# An antibody Fv against a clostridial YkoF-like protein

The surface we are looking at was mostly helical, with charged side chains beside small hydrophobic ones and loops at its edges. It belonged to a thiamin/hydroxymethyl pyrimidine-binding YkoF putative domain-containing protein from Clostridia, possibly just one domain of it. Every structure and outcome here was computed, and none came from an assay.

The target: MLACEVALYPLGTAHYARIIKEALAAMPAGKVELEVGSRSTVIRGEDDEVWKAVRLLFGVAVKSGDAVMVLKVSNRCGCR

The starting Fv: VH: EVQLVESGGGLIQPGGSLRLSCAASGLTLSYNWMSWVRQAPGKGLEWVSVLMEAGHTNYAGSVKGRFTISRDNSKNTLYLQMNSLRAEDTAVYYCARLGNKDSFDVWGQGTTVTVSS VL: DIQMTQSPSSLSASVGDRVTITCRASQSSSGDGNWYQQKPGKAPKLLIYAASSLQSGVPSRFSGSGSGTDFTLTISSLQPEDFATYYCQQLTRKLRATFGPGTKVDIK

Predicted complex (target, then binder):
């Protein structure tokens, strides 16, 4: 079980909210727990599912141009 | 001037296939979320599908597994491949942009599909 | 998916009347309701987004209100060119759209 805080910084004209919306729309239901904030998103769940979600988020972000992603990852999930 | 122009509608028998096209000008399809929305004769609007900027898709339950939304970025053209057509697929099909305000802010004039047994 | 209803299904009104159309969703979605106008033989046209924001080029006699599951479109002074069918619409977090069944407005 992992918790990953993702801070995403698009370097072009893309908007954080648009990237998050597409990524959320593409994620399989019930695989991870998501907490969407204004500056970052926290992803919690099984190890492989968390990494899949992070990869998906970055893949969406780089479609519109260059991006920087900063991750804080812990094995202390805080899962409910 | 932003413009969406649908084509490829026609008369088809049940079980047949048809591909609709939507040519875009004044906007770049690869930077936009695009949808098909249909309207059966005398009926309301029904959302069909969305193609998102990064290539992810979603479909109405009534068409999932039969219809495929896609685009050709080099032609700036959106497609709807319709297979296993049924009488209830008879409608005017609109191409529309799902804009940044989560609303359909640009529409084509539609193309008519008639599926008759 | 969200189920949408609209009330009334149709109405007749005189030029200058205040017209109110309501829309109810079976559950709240990630965004507020949008409103569209469709005239016979034409594509729909966006009027209101985010429940209350007026789309550019839309006359100020159109307004929207509401949140959550209940949304209202108001035409403050009905004009002859407002003869049309009006649809509300919501978008889910999966970017699935649902339209209301429509409200037909006839001018007396």
């Amino acid at each position: 079980m992992l918790a990953c805080e993702v801070a995403l910084y698009p370097l072009g004209t893309a908007h954080y909210a648009r990237i998050i919306k597409e990524a959320l729309a593409a994620m399989p239901a019930g695989k991870v727990e998501l907490e969407v904030g204004s500056r970052s998103t926290v992803i919690r769940g099984e190890d492989d599912e968390v990494w899949k979600a992070v990869r998906l988020l970055f893949g969406v972000a780089v479609k519109s141009g260059d991006a920087v992603m900063v991750l804080k990852v812990s094995n202390r999930c805080g899962c409910r | 001037e932003v413009q969406l122009v649908e084509s490829g509608g026609g008369l088809i028998q049940p079980g047949g296939s048809l591909r609709l096209s939507c040519a875009a000008s004044g906007l770049t399809l690869s930077y936009n979320w695009m949808s098909w929305v249909r309207q059966a004769p005398g009926k309301g609007l029904e959302w069909v599908s969305v193609l998102m900027e990064a290539g992810h898709t979603n479909y109405a339950g009534s068409v999932k597994g039969r219809f495929t939304i896609s685009r050709d970025n080099s032609k700036n053209t959106l497609y709807l491949q319709m297979n296993s057509l049924r009488a209830e697929d008879t409608a005017v099909y609109y191409c529309a942009r799902l804009g940044n305000k989560d609303s359909f802010d640009v529409w084509g004039q539609g193309t008519t599909v008639t599926v008759s047994s | 998916d969200i189920q949408m209803t609209q009330s009334p299904s149709s109405l007749s009104a005189s030029v200058g009347d205040r017209v109110t159309i309501t829309c109810r969703a079976s559950q709240s979605s990630s965004g507020d309701g949008n409103w569209y106008q469709q005239k016979p033989g034409k594509a729909p046209k966006l009027l209101i987004y985010a429940a209350s924001s007026l789309q550019s080029g839309v006359p100020s006699r159109f307004s929207g209100s509401g949140s959550g599951t209940d949304f209202t479109l108001t035409i403050s002074s009905l004009q002859p060119e407002d003869f049309a069918t009006y649809y509300c619409q919501q978008l889910t977090r999966k970017l699935r759209a649902t339209f209301g069944p429509g409200t037909k407005v006839d001018i007396k």

H: and L: mark the binder's heavy and light chains, each numbered sequentially; unprefixed residues are the target's.

At the start, CDR-H2 lay across E22 and reached V60, K63 and S64. H:W33 rested on R18 and K21, CDR-H3 made polar contacts with the same pair, and CDR-L3 met A25 and M27.

## H:E53H and H:A54R

Bottom line on H:E53H with H:A54R: far poorer predicted binding. In CDR-H2, the glutamate had formed a salt bridge with R18, and the alanine had nestled against V60 and K63. The candidate could not be placed reliably. Arginine may have been too big and too positive beside K63, and the starting design remained the current lead.

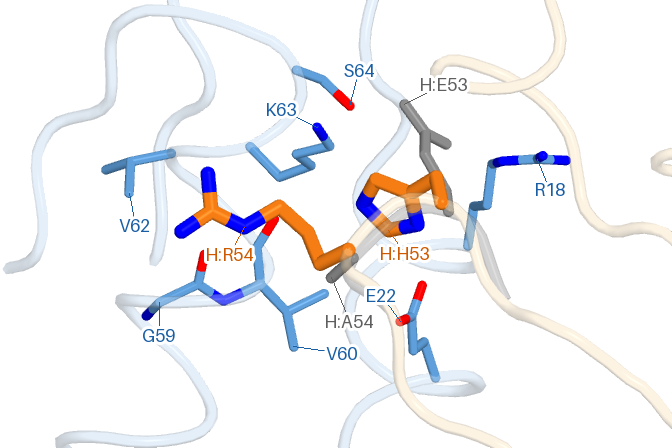
H:E53H and H:A54R overlaid on the earlier pose near R18, E22 and K63, with old side chains gray, new ones orange and target residues blue. These views use one predicted model apiece and draw its polar contacts as dashes; the text follows the consensus of the predictions, so the two can differ.

## H:N32S and H:E53R

In the H:N32S, H:E53R variant, predicted recognition of the target was better. Arginine gave up the R18 salt bridge but hydrogen-bonded to T13 and the S64 backbone, and lay against A14. Its reach may have outweighed the lost charge pair.

The backbones of H:G55 and H:H56 gained hydrogen bonds to E22, while H:W33 lost its own. Position H:32 went from grazing R18 to no lasting contact, though its share in the gain was unresolved. Both mutations entered the current lead.

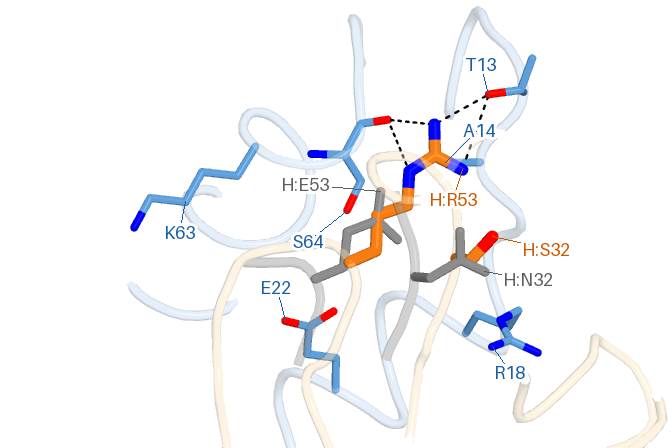
H:E53R and H:N32S with T13, A14, R18, E22 and S64.

## H:H56V and L:R93V

Per the model, H:H56V with L:R93V probably enhanced recognition. The valine at H:56 lost histidine's side-chain hydrogen bond to E22, kept the backbone one, and touched A25 as well as E22 and A26. A compact hydrophobic group plausibly suited those alanines. Position L:93 had skimmed K21, L24 and A25 and now skimmed only A25; removing a positive charge near K21 may also have helped. Both were carried forward.

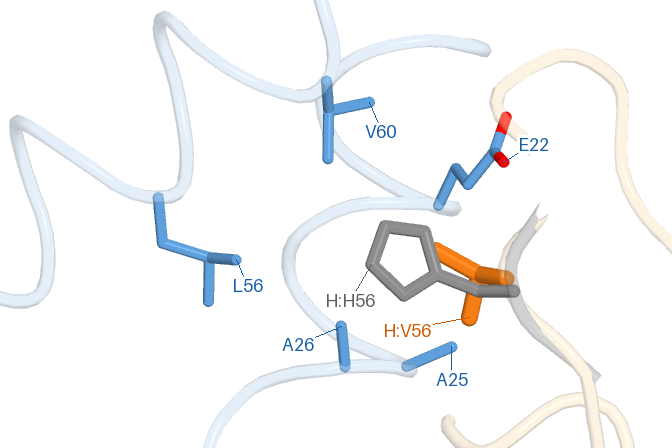
H:H56V with E22, A25, A26 and V60.

## H:Y31T and H:L98F

It seemed that H:Y31T and H:L98F, placed in the current lead, were strongly unfavorable to predicted binding. Position H:31 lost a faint contact with T13, and H:98 still only brushed R18. H:W33 gained contact with E22, but H:R53 lost its backbone bond there. These small shifts did not readily explain so large a drop.

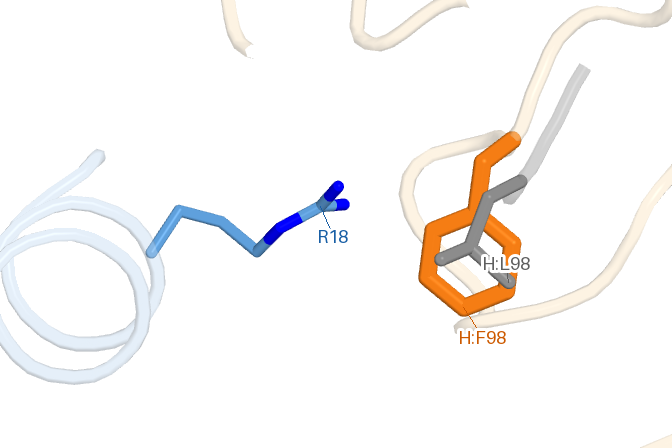
H:L98F beside R18.

## H:R53Y and H:L98P

Given H:R53Y and H:L98P, computed binding dropped sharply. Tyrosine lost the hydrogen bonds to T13 and S64, found the H15 backbone, and added contact with R18 and I19. The proline's backbone bonded to R18, while L:K94 slipped off A25. The new contacts apparently could not make up for those lost, or proline strained CDR-H3.

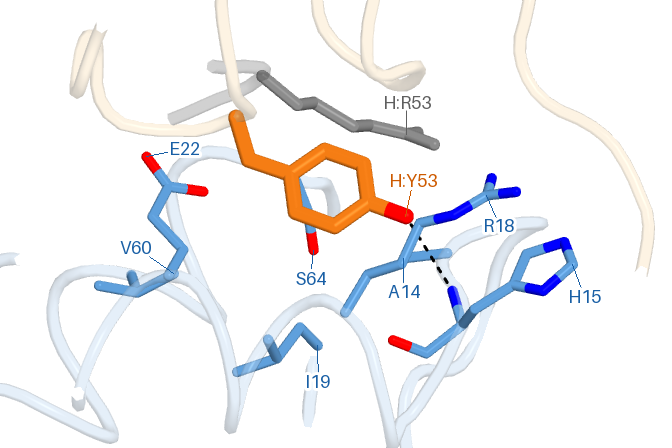
H:R53Y with A14, H15, R18, I19 and S64.

## H:W33Y and H:D102Q

Following H:W33Y and H:D102Q, the modelled complex showed severely impaired binding. The tryptophan in CDR-H1 had covered R18 and K21, and the aspartate in CDR-H3 had paired with K21. No dependable arrangement emerged. A smaller ring and a neutral amide could both have loosened the hold on that lysine.

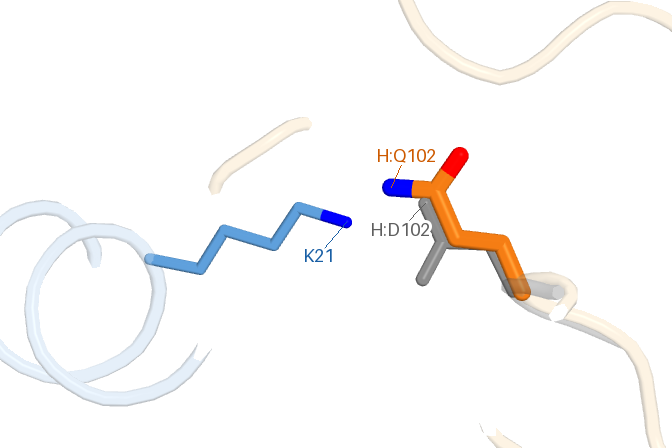
H:D102Q overlaid on the earlier pose beside K21.

## H:R53Y and H:G55L

Bottom line on H:R53Y with H:G55L: much poorer predicted binding. The candidate's position was uncertain. Tyrosine again removed the arginine that bridged T13 and S64, while leucine replaced a glycine whose backbone bonded to E22. Glycine permits turns that other residues resist, so the loop's shape may have suffered.

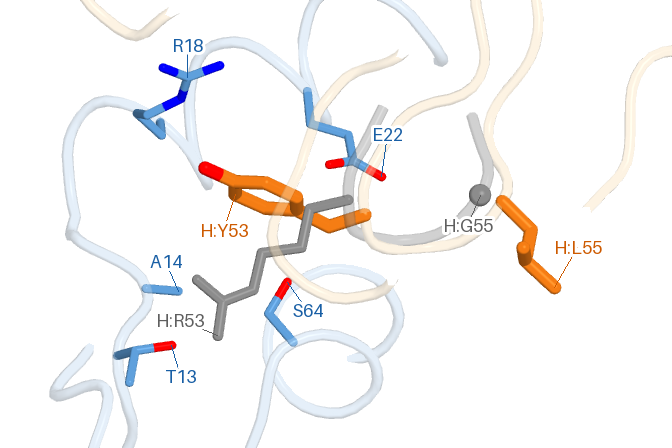
H:R53Y and H:G55L with T13, E22 and S64.

## H:Y31W and H:R53L

In the H:Y31W, H:R53L variant, predicted recognition was far poorer, with no trustworthy binding geometry. The tyrosine had only grazed T13, whereas the arginine had bonded to it and to S64. Leucine has no polar group for that job, though the bulkier tryptophan could also have interfered.

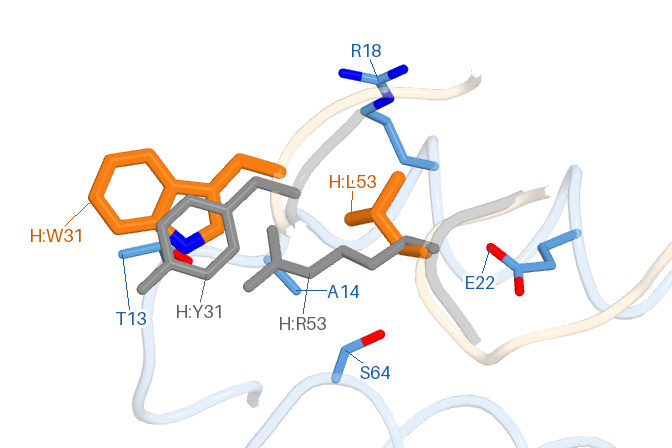
H:R53L and H:Y31W with T13, A14 and S64.

## H:A54D and L:L95M

Per the model, H:A54D with L:L95M probably impaired recognition badly, and the Fv found no settled position. The leucine had been marginal, just reaching A25. The alanine had sat against V60 with its backbone bonded to E22, so aspartate likely put a negative charge near both a hydrophobic group and another acid.

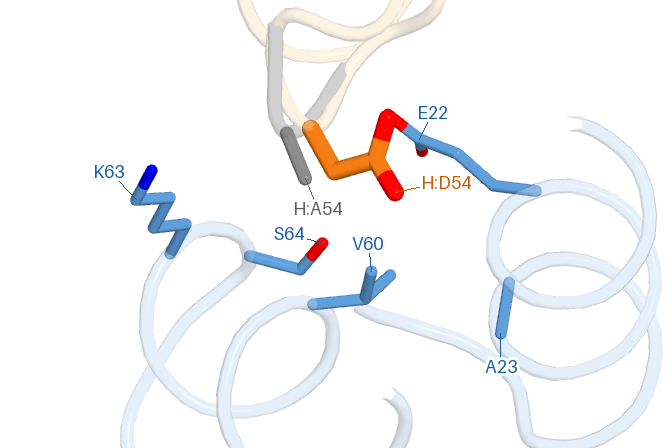
H:A54D overlaid on the earlier pose near E22, V60 and K63.

## H:G55P and H:G99A

It seemed that H:G55P and H:G99A were very unfavorable to modelled binding. No reliable complex was obtained. H:G99 had only skirted R18, but H:G55 had bonded to E22 through its backbone. Proline lacks the amide hydrogen for such a bond, which made it the likelier cause.

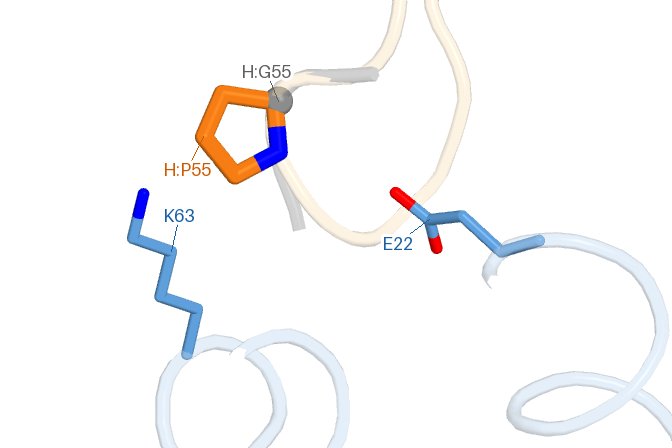
H:G55P overlaid on the earlier pose near E22 and K63.

## H:G99D and H:N100K

Given H:G99D and H:N100K, predicted binding stayed about level. Position H:99 remained at the fringe of R18. The lysine kept asparagine's contact with R18 but hydrogen-bonded to H15 instead, which looked like an even trade. The current lead was retained.

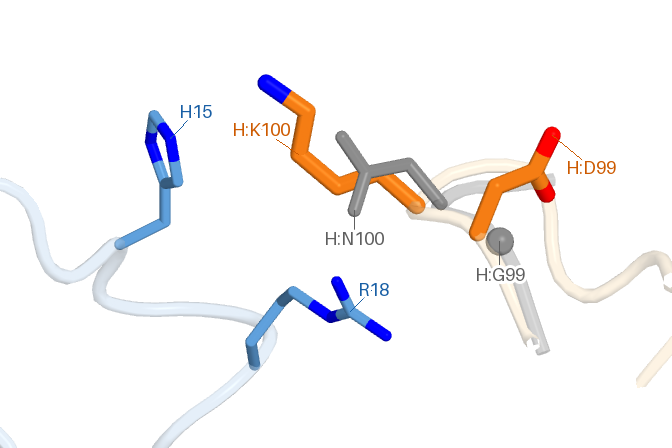
H:N100K and H:G99D with H15 and R18.

## H:R53N and H:A54M

Following H:R53N and H:A54M, the complex showed greatly impaired predicted binding, and its geometry was unclear. Asparagine was probably too short to span T13 and S64, and methionine too long for the alanine's place against V60 and K63.

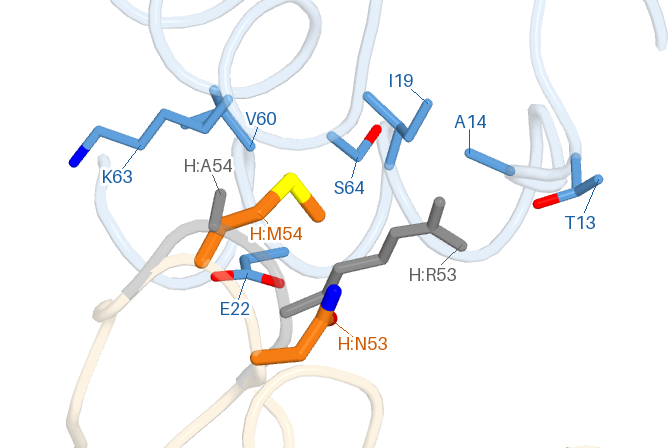
H:A54M and H:R53N with T13, V60, K63 and S64.

## H:A54S and L:K94G

Bottom line on H:A54S with L:K94G: far weaker computed binding, without a credible placement. In CDR-L3, the lysine had rested on A25 and bonded to the backbones of L24 and M27, and glycine had no side chain to offer. Serine, meanwhile, would have brought a hydroxyl toward hydrophobic V60.

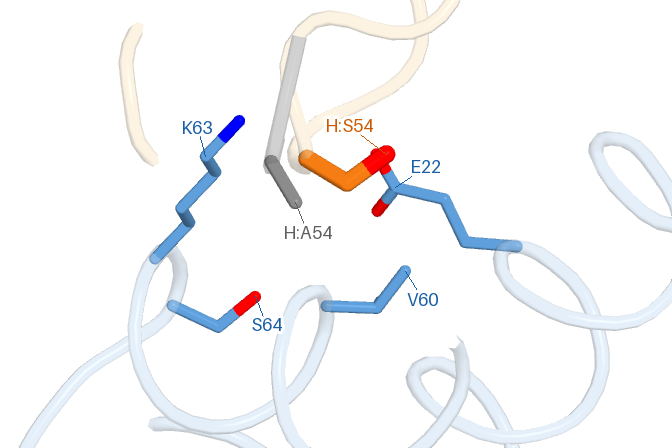
H:A54S overlaid on the earlier pose near E22, V60 and K63.

## H:W33E and H:V56L

In the H:W33E, H:V56L variant, modelled recognition was much poorer, and the interface was undefined. Glutamate might look a good partner for R18 and K21, but it gave up the broad ring they had leaned on and added an acid near E22. Leucine may also have overfilled valine's space by A25 and A26.

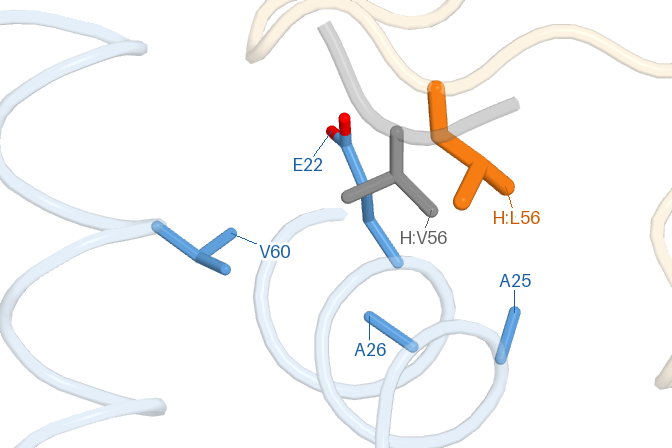
H:V56L with E22, A25 and A26.

## H:W33L and H:A54S

Per the model, H:W33L with H:A54S probably harmed recognition severely. Again the Fv could not be located with confidence. Leucine offered R18 and K21 no aromatic face, suggesting that hydrophobicity alone was insufficient. But serine beside V60 had featured in an earlier large loss, so either could have been responsible.

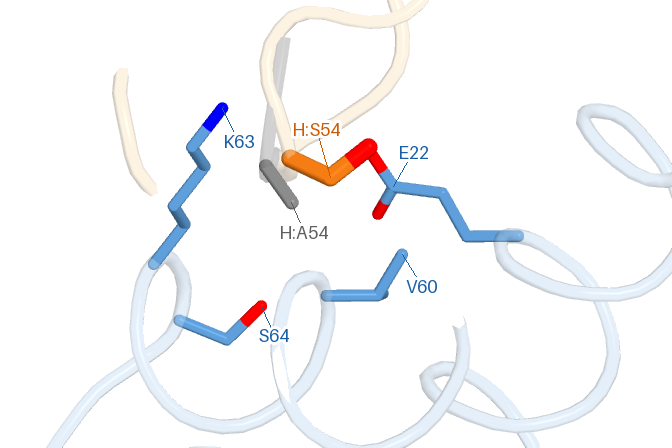
H:A54S overlaid on the earlier pose near V60, K63 and S64.

## H:M52R and H:R53Y

It seemed that H:M52R and H:R53Y were highly unfavorable to predicted binding, leaving no convincing complex. Methionine had lain against E22 and A25. An arginine there might have paired with E22, but would also have been close to K21, and tyrosine once more removed the arginine that bonded to T13 and S64.

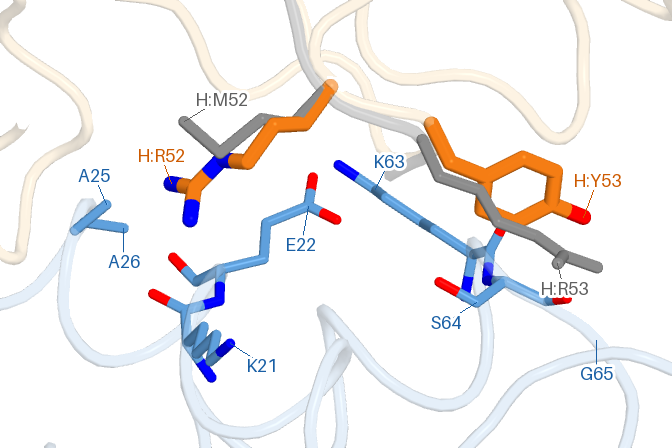
H:R53Y and H:M52R overlaid on the earlier pose near K21, E22, A25 and S64.

## H:R53L and H:V56R

Given H:R53L and H:V56R, expected binding fell steeply, and the binding mode was unresolved. The pair swapped the chemistry of two sites, offering a hydrocarbon to polar T13 and S64 and a long, charged side chain to A25 and A26. Both were plausible mismatches.

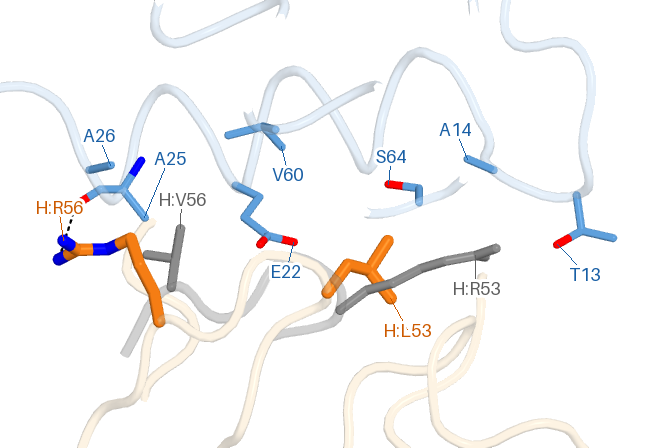
H:R53L and H:V56R with T13, A25, A26 and S64.

## H:V56Y and L:K94V

Following H:V56Y and L:K94V, predicted binding was heavily impaired, with no clear orientation on the target. Tyrosine may have crowded A25 and A26, where valine had fitted. At L:94, valine could not supply lysine's hydrogen bonds to the L24 and M27 backbones.

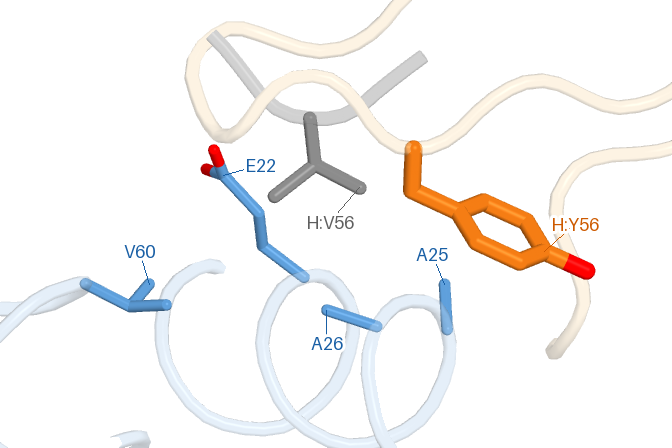
H:V56Y with E22, A25 and A26.

## What the target wanted

The best design carried H:N32S, H:E53R, H:H56V and L:R93V. It was predicted to bind better than the start, with moderate confidence in its interface.

Its sequence: VH: EVQLVESGGGLIQPGGSLRLSCAASGLTLSYSWMSWVRQAPGKGLEWVSVLMRAGVTNYAGSVKGRFTISRDNSKNTLYLQMNSLRAEDTAVYYCARLGNKDSFDVWGQGTTVTVSS VL: DIQMTQSPSSLSASVGDRVTITCRASQSSSGDGNWYQQKPGKAPKLLIYAASSLQSGVPSRFSGSGSGTDFTLTISSLQPEDFATYYCQQLTVKLRATFGPGTKVDIK

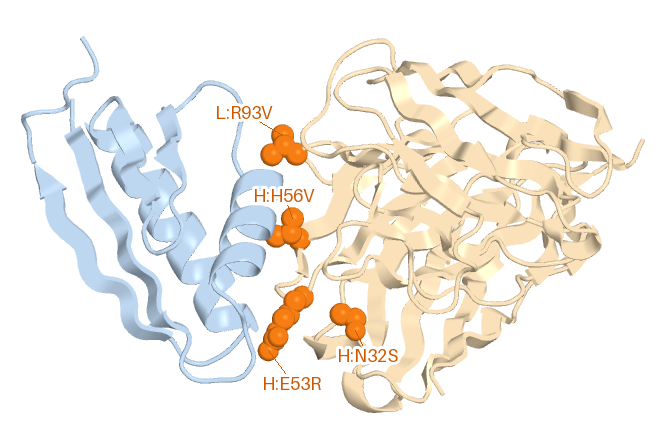
The whole final complex, with the target pale blue, the binder pale orange and side chains that differ from the start as orange spheres.

So what should we take away? Mutations always came in pairs, so preferences at single positions remained inferences.

The predictions favored a CDR-H2 backbone, from H:53 to H:56, that hydrogen-bonded to E22. Along it, they favored arginine at H:53 to reach T13 and S64, alanine at H:54 against V60, glycine at H:55, and compact hydrophobic valine at H:56, which shared A25 with H:M52.

Around that core, they favored tryptophan at H:33 over R18 and K21, an acid at H:102 for K21, and lysine at L:94 for the L24 and M27 backbones. H:99 and H:100 allowed some polar variation.

They argued against bulk or polarity at H:54, any side chain at H:55, larger residues at H:56, and giving up H:R53, H:W33 or L:K94. Even H:31 and H:98, which hardly met the target, were not safe to change together.